# Fitting an antibody to the helices of a Clostridium CdiI protein

Near the C-terminus of our target, a CdiI immunity protein domain-containing protein from Clostridium, sits a glutamate that both chains of the starting antibody reach. The heavy chain pairs with its charge, while the light chain hydrogen-bonds to its backbone. Around it lies a mostly helical surface rich in long, charged side chains.

Target sequence: MEQNNKIVYFFDSYYLMLDYDQTLNQIVIEFIENETEETTNEIIRQMKKVLNNTESQEKALNEIITNCIEMNTTPEKMIKIIREIFNEFKSVKELS

Starting antibody Fv: VH: EVKLVESGGGLVQPGGSLRLACATSGFDLGIETMSWVRQPPGKALEWLGFIRISYGKETTEYSASVKGRFTISRDNSQSSLYLQMNTLRAEDSATYYCARGDILLGNSFTYWGQGTLVTVSA VL: DIVMTQSPSSLAVSAGEKVTMNCKSSQSLLREKYKKNSLAWYQQKPGQSPKLLIYWASTRASGVPDRFTGSGSGTDFALTISSVQAEDLAVYYCKQSLILFTFGGGTKLEIK

A model of the two together, with the target as the first chain:
């Protein structure tokens, strides 16, 4: 099963490739412009599930951290990062 | 299980104030777009306003009918959404609902509370 | 501000009949990127809270019977019930979510 696979894809393909002159807003806009609607909706769904499901949240965060290339962080930091990413996706999608 | 429960309705005099609460459970209140909607007896639904995160900032927007008189807030640590209603008028008499929007469903209201009745009468 | 106008304000039909009710917006509700209309339909049965039926103009919400069909694009939308059942007695509301949110005035459906 590939749970949270779009979250991992975002980190590996967009977030880790961030250069110093790109913001989270720019990265999220690029994702939405380059990926299908299906993929965009799926990453939003996966992040929303992680953020809303407190009982299994730490397990999901650890699996995401483990599956991302060179992601050196803690569940406590990762949830804050995912929350910021989710809010950015939601804001960009609402205006597009 | 997602659940929304409104409270705080009652009888109030014109010009008075009332604070409604919406107790939420089963989700993270702080990341969702939450709305207040009212319905006068026998009349149509009217959206009043929402609270959401917009580009990292908690923001509110209101319908023209209540802007300046009503204020939406939330306490995410207590999973509670609020509607502060000031300068109440007879036409504010209605059942008041809280509702959760879903960005994946075009900001449609997928969850509603049962409503709380507000009566503004002398 | 986007104005939403529903018609008719009420209608009555026999069980098994087909009904169509209309919703018009003062501006196009089409979001260009994915060609989706920011229009939803809600059902409110007597004494109950509203329930989502249709979102994006034509997509049925989970658990909604397939006799309910949403259609239209831009400024003109319709909700069709192909074979009305007794439990469909309700007021039906459209709502736009393109610029803030606005409900239509509702269409009351009665079963003869």
């Amino acid at each position: 099963m590939e749970q949270n696979n779009k979250i991992v894809y975002f980190f590996d393909s967009y977030y880790l490739m961030l250069d110093y002159d790109q913001t989270l807003n720019q990265i999220v806009i690029e994702f939405i412009e380059n990926e299908t609607e299906e993929t965009t909706n799926e990453i939003i769904r996966q992040m929303k599930k992680v953020l809303n499901n407190t009982e299994s949240q730490e397990k999901a965060l650890n699996e995401i951290i483990t599956n991302c290339i060179e992601m050196n962080t803690t569940p406590e930091k990762m949830i804050k990062i995912i929350r910021e990413i989710f809010n950015e996706f939601k804001s960009v999608k609402e205006l597009s | 299980e997602v659940k929304l429960v409104e409270s705080g309705g009652g009888l109030v005099q014109p010009g008075g104030s009332l604070r409604l609460a919406c107790a939420t459970s089963g989700f993270d209140l702080g990341i969702e777009t939450m709305s207040w909607v009212r319905q006068p007896p026998g009349k149509a639904l009217e959206w009043l306003g929402f609270i959401r995160i917009s580009y990292g900032k908690e923001t509110t927007e209101y319908s023209a009918s209540v802007k300046g008189r009503f204020t939406i807030s939330r306490d995410n640590s207590q999973s509670s959404l609020y509607l502060q209603m000031n300068t109440l008028r007879a036409e504010d008499s209605a059942t008041y609902y809280c509702a959760r929007g879903d960005i994946l469903l075009g900001n449609s209201f997928t969850y509603w509370g049962q409503g709380t009745l507000v009566t503004v009468s002398a | 501000d986007i104005v939403m106008t529903q018609s008719p304000s009420s209608l009555a039909v026999s069980a098994g009949e087909k009904v169509t009710m209309n919703c018009k917006s003062s501006q196009s509700l089409l979001r260009e990127k994915y060609k989706k209309n920011s229009l939803a339909w809600y059902q409110q049965k007597p004494g109950q809270s509203p329930k989502l039926l249709i979102y994006w103009a034509s997509t049925r919400a989970s658990g909604v019977p397939d006799r309910f069909t949403g259609s239209g694009s831009g400024t003109d939308f319709a909700l069709t019930i192909s074979s009305v059942q007794a439990e469909d007695l309700a007021v039906y509301y459209c709502k736009q979510s393109l610029i803030l949110f606005t409900f239509g005035g509702g269409t009351k459906l009665e079963i003869k």

Every structure and outcome here comes from computation, with no laboratory assay behind it. Each step makes a mutation in the current lead, the best design so far. Residues are numbered sequentially along each chain, not by an antibody numbering scheme.

## The salt bridges at target E94 and R83

Step 1, heavy-chain R52→S, gives a large loss in predicted affinity. In CDR-H2, the arginine lies against that glutamate, target E94, and forms a salt bridge with it. With serine, the antibody cannot be placed reliably on the target. Serine has neither the reach nor the charge of arginine, which probably explains the loss. The starting design remains the lead.

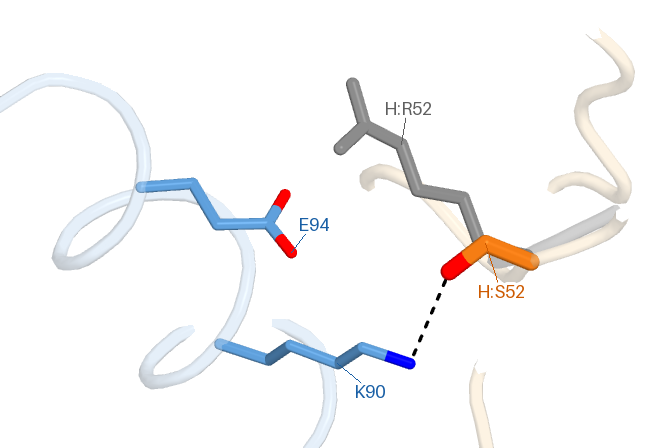
Heavy-chain R52→S near target K90 and E94, with the old side chain in gray, the new one in orange and target residues in blue. Each close-up shows one of several predicted models, with close polar atoms joined by dashes; the text counts only contacts that most of the models share.

In step 2, heavy-chain D28→F is predicted to benefit binding. This CDR-H1 position keeps its backbone hydrogen bond to target N52 but trades a salt bridge with target R83 for packing against it. Elsewhere, light-chain K33 loses its salt bridge to target E33. Arginine offers a flat guanidinium group and a hydrocarbon stem, so a ring resting on it may be worth more than a charge pair competing with water. The mutation is carried forward.

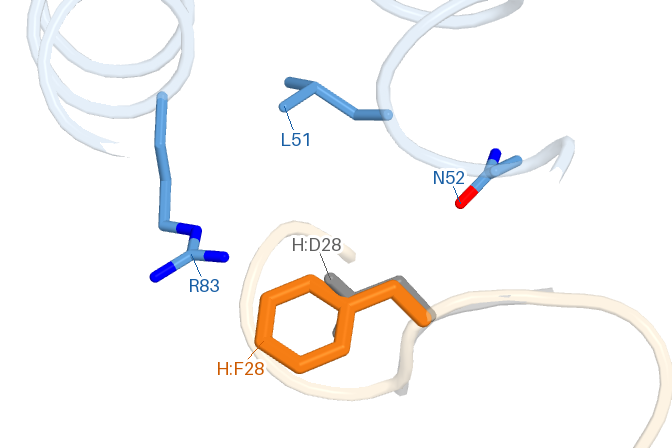
Heavy-chain D28→F beside target L51, N52 and R83.

## Light-chain contacts and the heavy-chain flanks

After step 3, light-chain Y34→L, the modelled affinity is lower. The CDR-L1 tyrosine rests against target E37, whereas leucine only grazes target E37 and K93. The shorter, branched side chain seems unable to replace the broad phenol ring, and tyrosine stays.

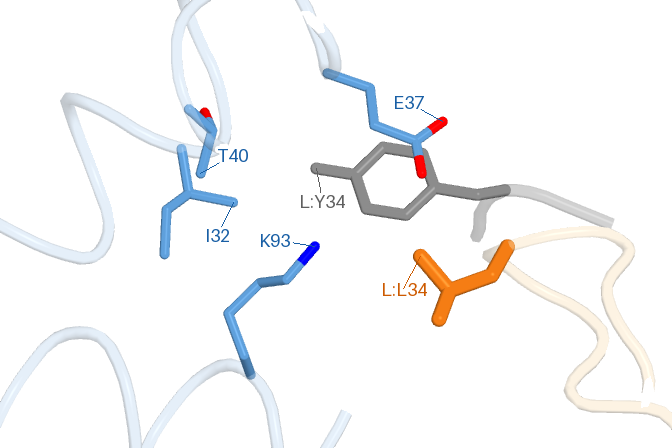
Light-chain Y34→L among target I32, E37, T40 and K93.

Step 4, light-chain R31→K, is neither a clear gain nor a clear loss in predicted binding. The arginine hydrogen-bonds to the backbone of target E94 and touches target S96. Lysine does the same and also bonds to the backbone of target K93. Either long, positive donor appears to suit this helix end, and the current lead keeps arginine.

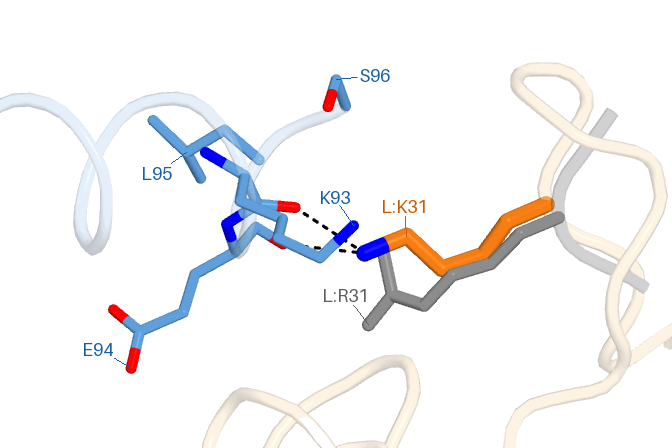
Light-chain R31→K beside target K93, E94, L95 and S96.

Step 5 tests heavy-chain F28→T, and the computed result is a large loss of binding. Phenylalanine supplies packing on target R83 and a backbone hydrogen bond to target N52, while the threonine variant has no dependable pose. Threonine could offer the same backbone bond, so the missing ring is the likelier cause. Phenylalanine is retained.

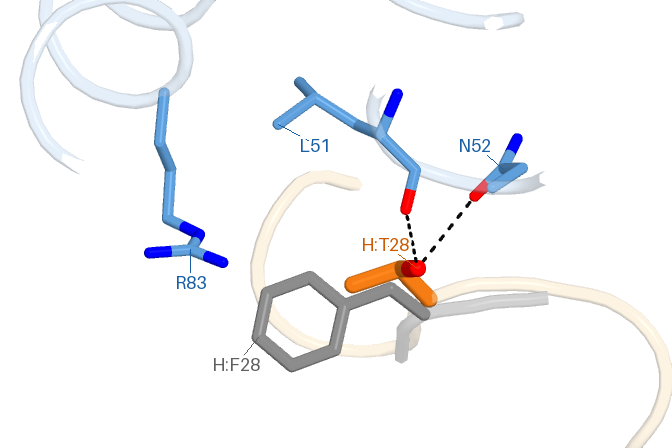
Heavy-chain F28→T with target L51, N52 and R83.

One would expect the step 6 variant, heavy-chain N107→H, to bind far more weakly than the current lead. This CDR-H3 asparagine only brushes target E94, yet histidine leaves the whole arrangement uncertain. So slight a contact does not explain the result, though the bulkier ring might disturb the loop. The mutation is dropped.

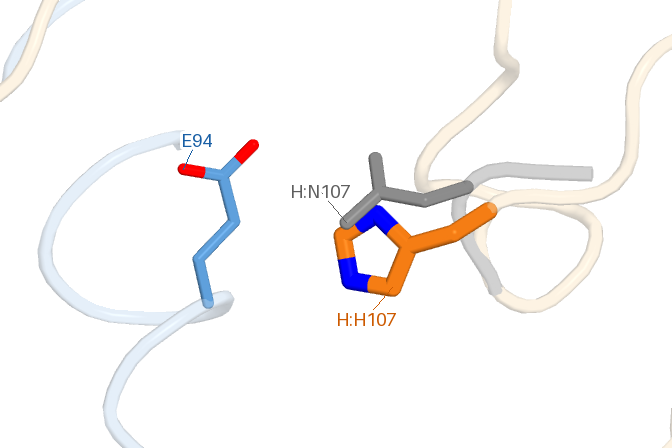
Heavy-chain N107→H near target E94.

Step 7, light-chain Y34→H, brings a large drop in predicted affinity. Tyrosine lies against target E37, but with histidine no convincing complex emerges. Together with the leucine result, this suggests that neither a hydrophobic side chain nor a small polar ring reproduces tyrosine's fit. The lead is unchanged.

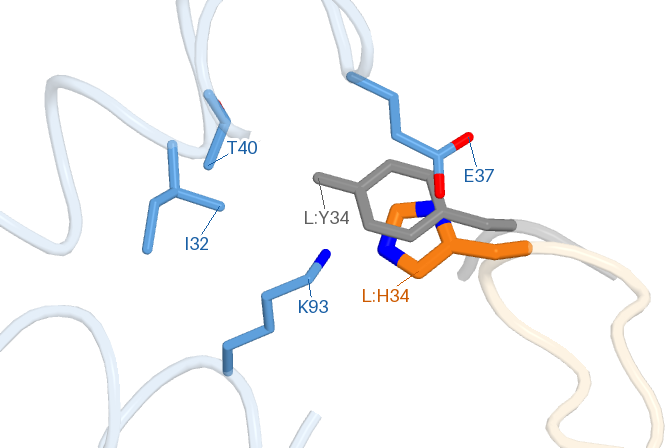
Light-chain Y34→H among target I32, E37, T40 and K93.

## Packing along the target helices

In step 8, heavy-chain Y55→F is beneficial for predicted binding. The CDR-H2 tyrosine contacts target E88, S91 and L95. Phenylalanine settles against target S91, V92 and L95, preserving the backbone hydrogen bond to S91. Without its hydroxyl, the ring exchanges a charged neighbour for a nonpolar one, plausibly a better match. The current lead now carries heavy-chain F28 and F55.

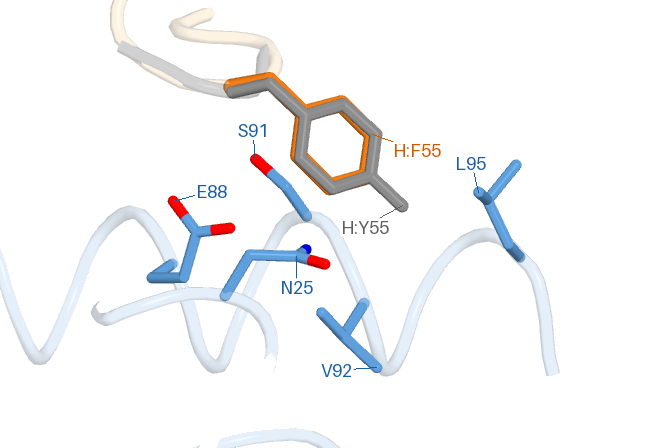
Heavy-chain Y55→F with target N25, E88, S91, V92 and L95.

After step 9, heavy-chain I103→V, the computed affinity is lower. Both side chains sit against target K90, K93 and E94, whose stems provide nonpolar surface despite their charged tips. The partners of this CDR-H3 position are unchanged, but valine is a carbon smaller and may fill the space less well. Isoleucine stays.

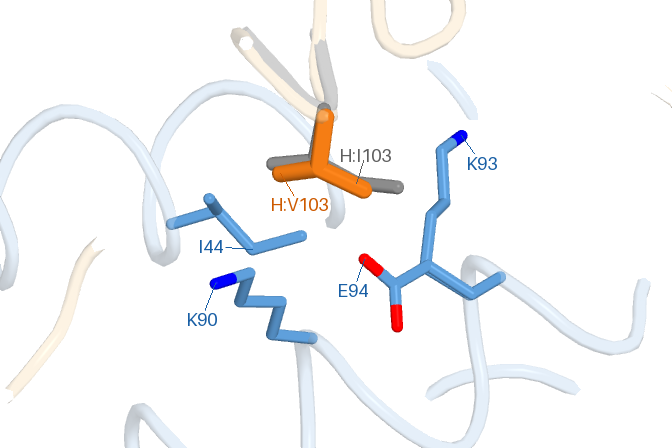
Heavy-chain I103→V among target I44, K90, K93 and E94.

In predicted binding, step 10, heavy-chain I31→L, is a large setback. The CDR-H1 isoleucine nestles against target L51, R83 and F86, with a backbone hydrogen bond to target K90. With leucine, the antibody shifts and the residue meets target Y20 instead. Heavy-chain F27 and E32 lose their contacts with target N52, and heavy-chain F28 leaves target R83. Since the two side chains are isomers, the position of the branch probably matters. The lead keeps isoleucine.

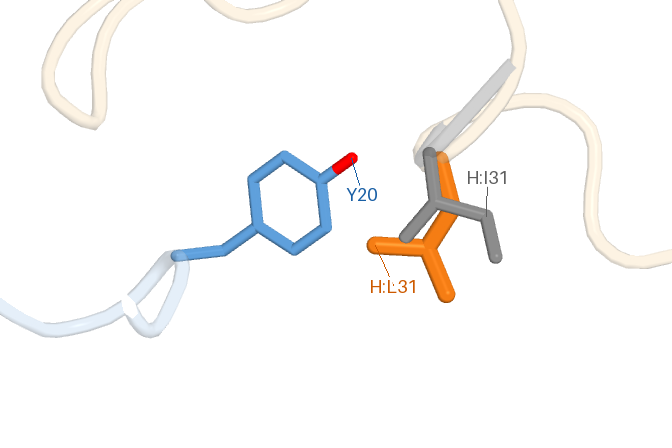
Heavy-chain I31→L near target Y20, with the old binder laid onto the new pose.

Step 11 examines heavy-chain L104→F, and the result is a loss in modelled binding. Either residue lets CDR-H3 contact target N41, I44 and R45, but things change farther away. Heavy-chain T33 gains a hydrogen bond to target E94, while heavy-chain F27 leaves target N52 and heavy-chain I31 loses its contacts with target R83 and K90. Accommodating the larger ring may nudge CDR-H1 out of place. Leucine is retained.

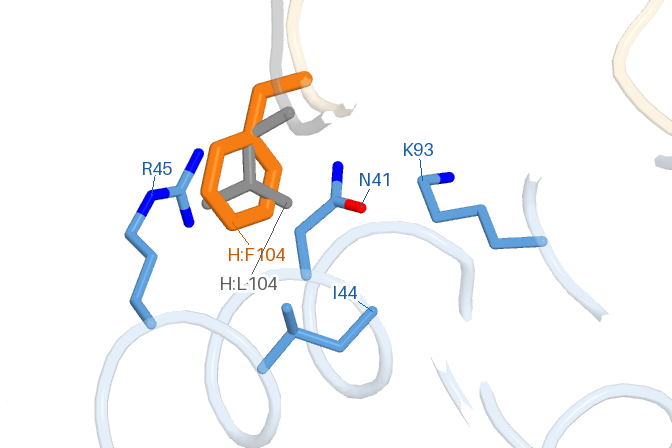
Heavy-chain L104→F with target N41, I44, R45 and K93.

The step 12 variant, heavy-chain S54→L, is expected to bind about as tightly as the current lead. Serine in CDR-H2 hardly reaches target S91, and leucine makes fuller contact. However, heavy-chain R52 loses its packing against target E94, as does light-chain R31 against target S96. These changes may cancel, and the mutation is not kept.

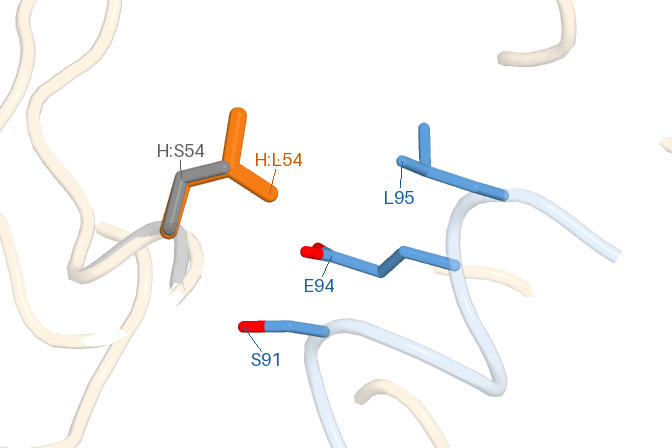
Heavy-chain S54→L beside target S91, E94 and L95.

Step 13, heavy-chain I103→Y, produces a large loss in predicted affinity. Isoleucine fits against target K90, K93 and E94, whereas the tyrosine variant has no trustworthy placement. If valine is too small for this space, tyrosine is probably too large. Isoleucine again stays.

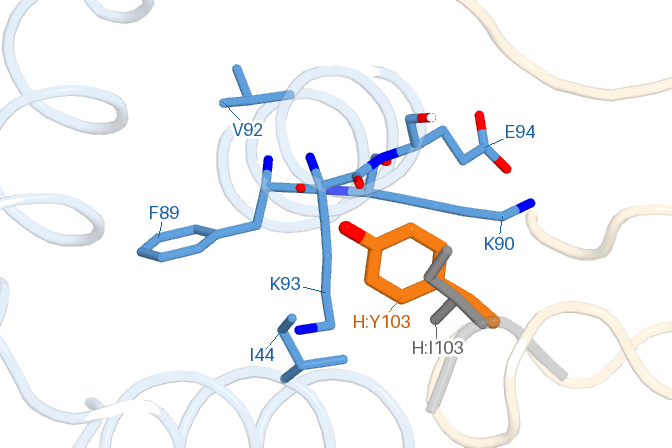
Heavy-chain I103→Y laid onto the earlier design's pose, near target I44, K90, K93 and E94.

In step 14, heavy-chain I53→H is predicted to be highly detrimental. The CDR-H2 isoleucine leans on target N87 and makes a backbone hydrogen bond to target S91. Histidine leaves the binding geometry unresolved, perhaps because a flat, polar ring fits poorly where a branched hydrocarbon sits. The lead does not change.

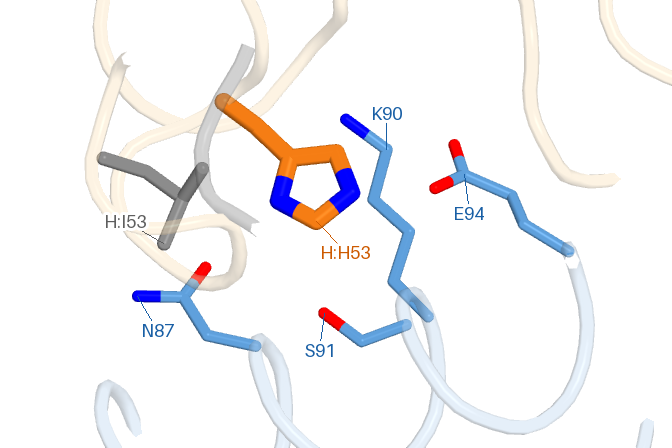
Heavy-chain I53→H laid onto the earlier design's pose, with target N87, K90, S91 and E94.

## Around target E37, K48 and R83

After step 15, light-chain K36→N, predicted affinity is about the same. The CDR-L1 lysine forms a salt bridge with target E37, which asparagine merely skims. Also lost are the hydrogen bonds from heavy-chain I31 to target K90 and from light-chain R31 to target E94, along with light-chain K33's packing on target I32. The contacts do not explain the even result, but this salt bridge appears dispensable. The current lead keeps lysine.

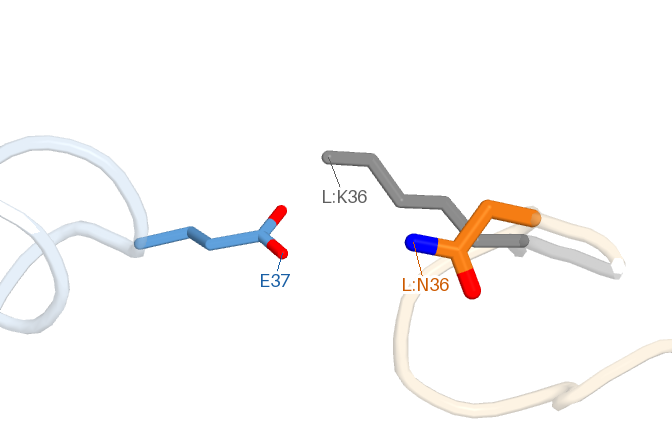
Light-chain K36→N beside target E37.

For modelled binding, step 16, heavy-chain E32→Q, is a long way backward. The CDR-H1 glutamate makes a salt bridge with target K48 and a hydrogen bond to target N52. Glutamine has nearly the same shape and can still hydrogen-bond, yet yields no reliable complex. That points to the negative charge, which may be especially useful because heavy-chain R100 puts a positive charge near target K48. Glutamate stays.

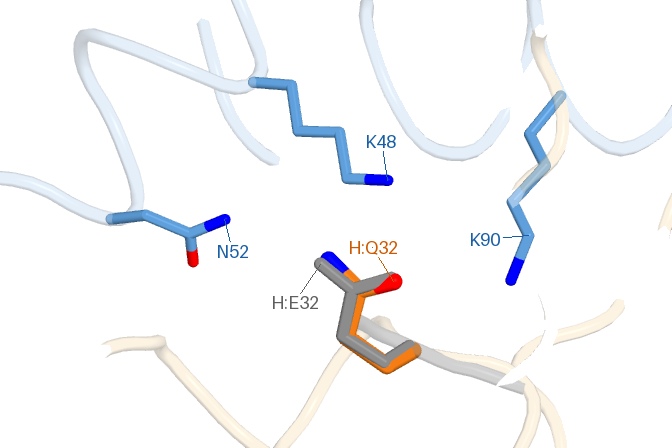
Heavy-chain E32→Q laid onto the earlier design's pose, with target K48, N52 and K90.

Step 17 tests heavy-chain F28→D, restoring the starting residue, and the result is a large predicted loss against the current lead. The salt bridge to target R83 returns in place of ring packing, and the backbone bond to target N52 persists. Meanwhile, heavy-chain F27 loses contact with target N52, and light-chain R31 with target S96. The ring again seems more valuable than the charge pair, and it is retained.

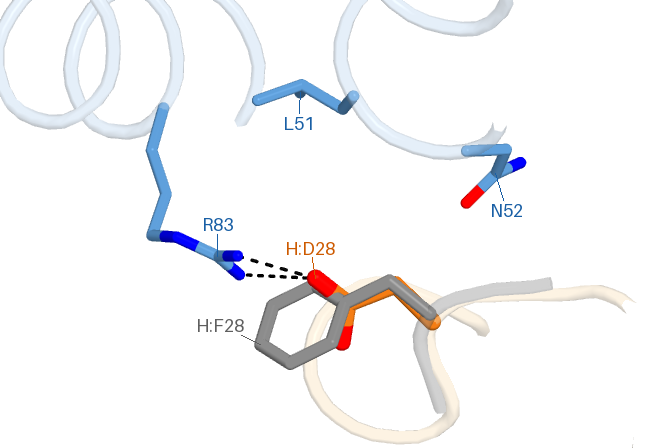
Heavy-chain F28→D beside target L51, N52 and R83.

One would expect the step 18 variant, heavy-chain F28→R, to bind much more weakly. Where phenylalanine lies against target R83 and bonds through its backbone to target N52, arginine gives no settled pose. Repulsion from target R83 may compound the loss of the ring. The mutation is dropped.

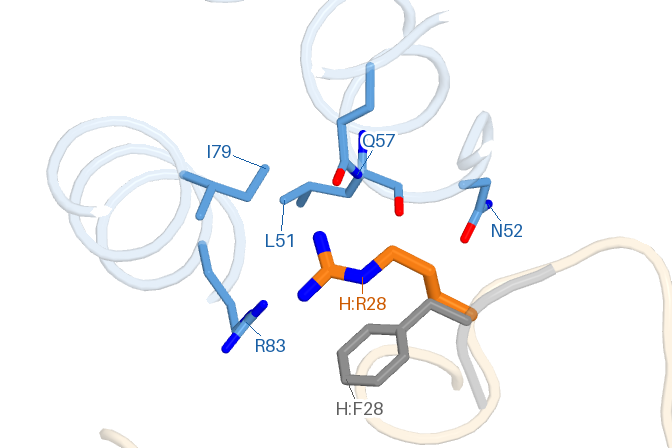
Heavy-chain F28→R laid onto the earlier design's pose, with target L51, N52, Q57, I79 and R83.

## The whole interface

The best design carries heavy-chain D28→F and Y55→F. Its interface is modelled with confidence, and it is predicted to bind far better than the starting antibody.

Final sequence: VH: EVKLVESGGGLVQPGGSLRLACATSGFFLGIETMSWVRQPPGKALEWLGFIRISFGKETTEYSASVKGRFTISRDNSQSSLYLQMNTLRAEDSATYYCARGDILLGNSFTYWGQGTLVTVSA VL: DIVMTQSPSSLAVSAGEKVTMNCKSSQSLLREKYKKNSLAWYQQKPGQSPKLLIYWASTRASGVPDRFTGSGSGTDFALTISSVQAEDLAVYYCKQSLILFTFGGGTKLEIK

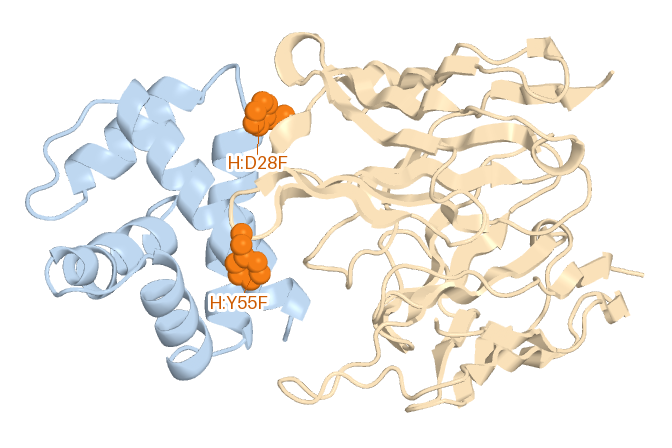
The final complex, with the target in pale blue, the binder in pale orange and the changed side chains, heavy-chain F28 and F55, as orange spheres.

The predictions favor closely fitted nonpolar side chains on this highly charged target. Of the residues tried, phenylalanine does best at heavy-chain 28, against target R83, and at heavy-chain 55, against target V92 and L95. Heavy-chain I31, I53, I103 and L104 supply branched hydrocarbons whose shape appears important, since even conservative swaps at heavy-chain 31 and 103 cost predicted affinity.

Among charges, the predictions favor a long, positive side chain at heavy-chain 52 for target E94 and a negative one at heavy-chain 32 for target K48. They also favor keeping light-chain Y34 and heavy-chain N107. There is more freedom at light-chain 31, light-chain 36 and heavy-chain 54, which tolerate lysine, asparagine and leucine respectively.

The changes to avoid, on this computed evidence, are polar or charged replacements for heavy-chain F28, bulky rings at heavy-chain 103 and 104, and histidine at heavy-chain 53, heavy-chain 107 or light-chain 34.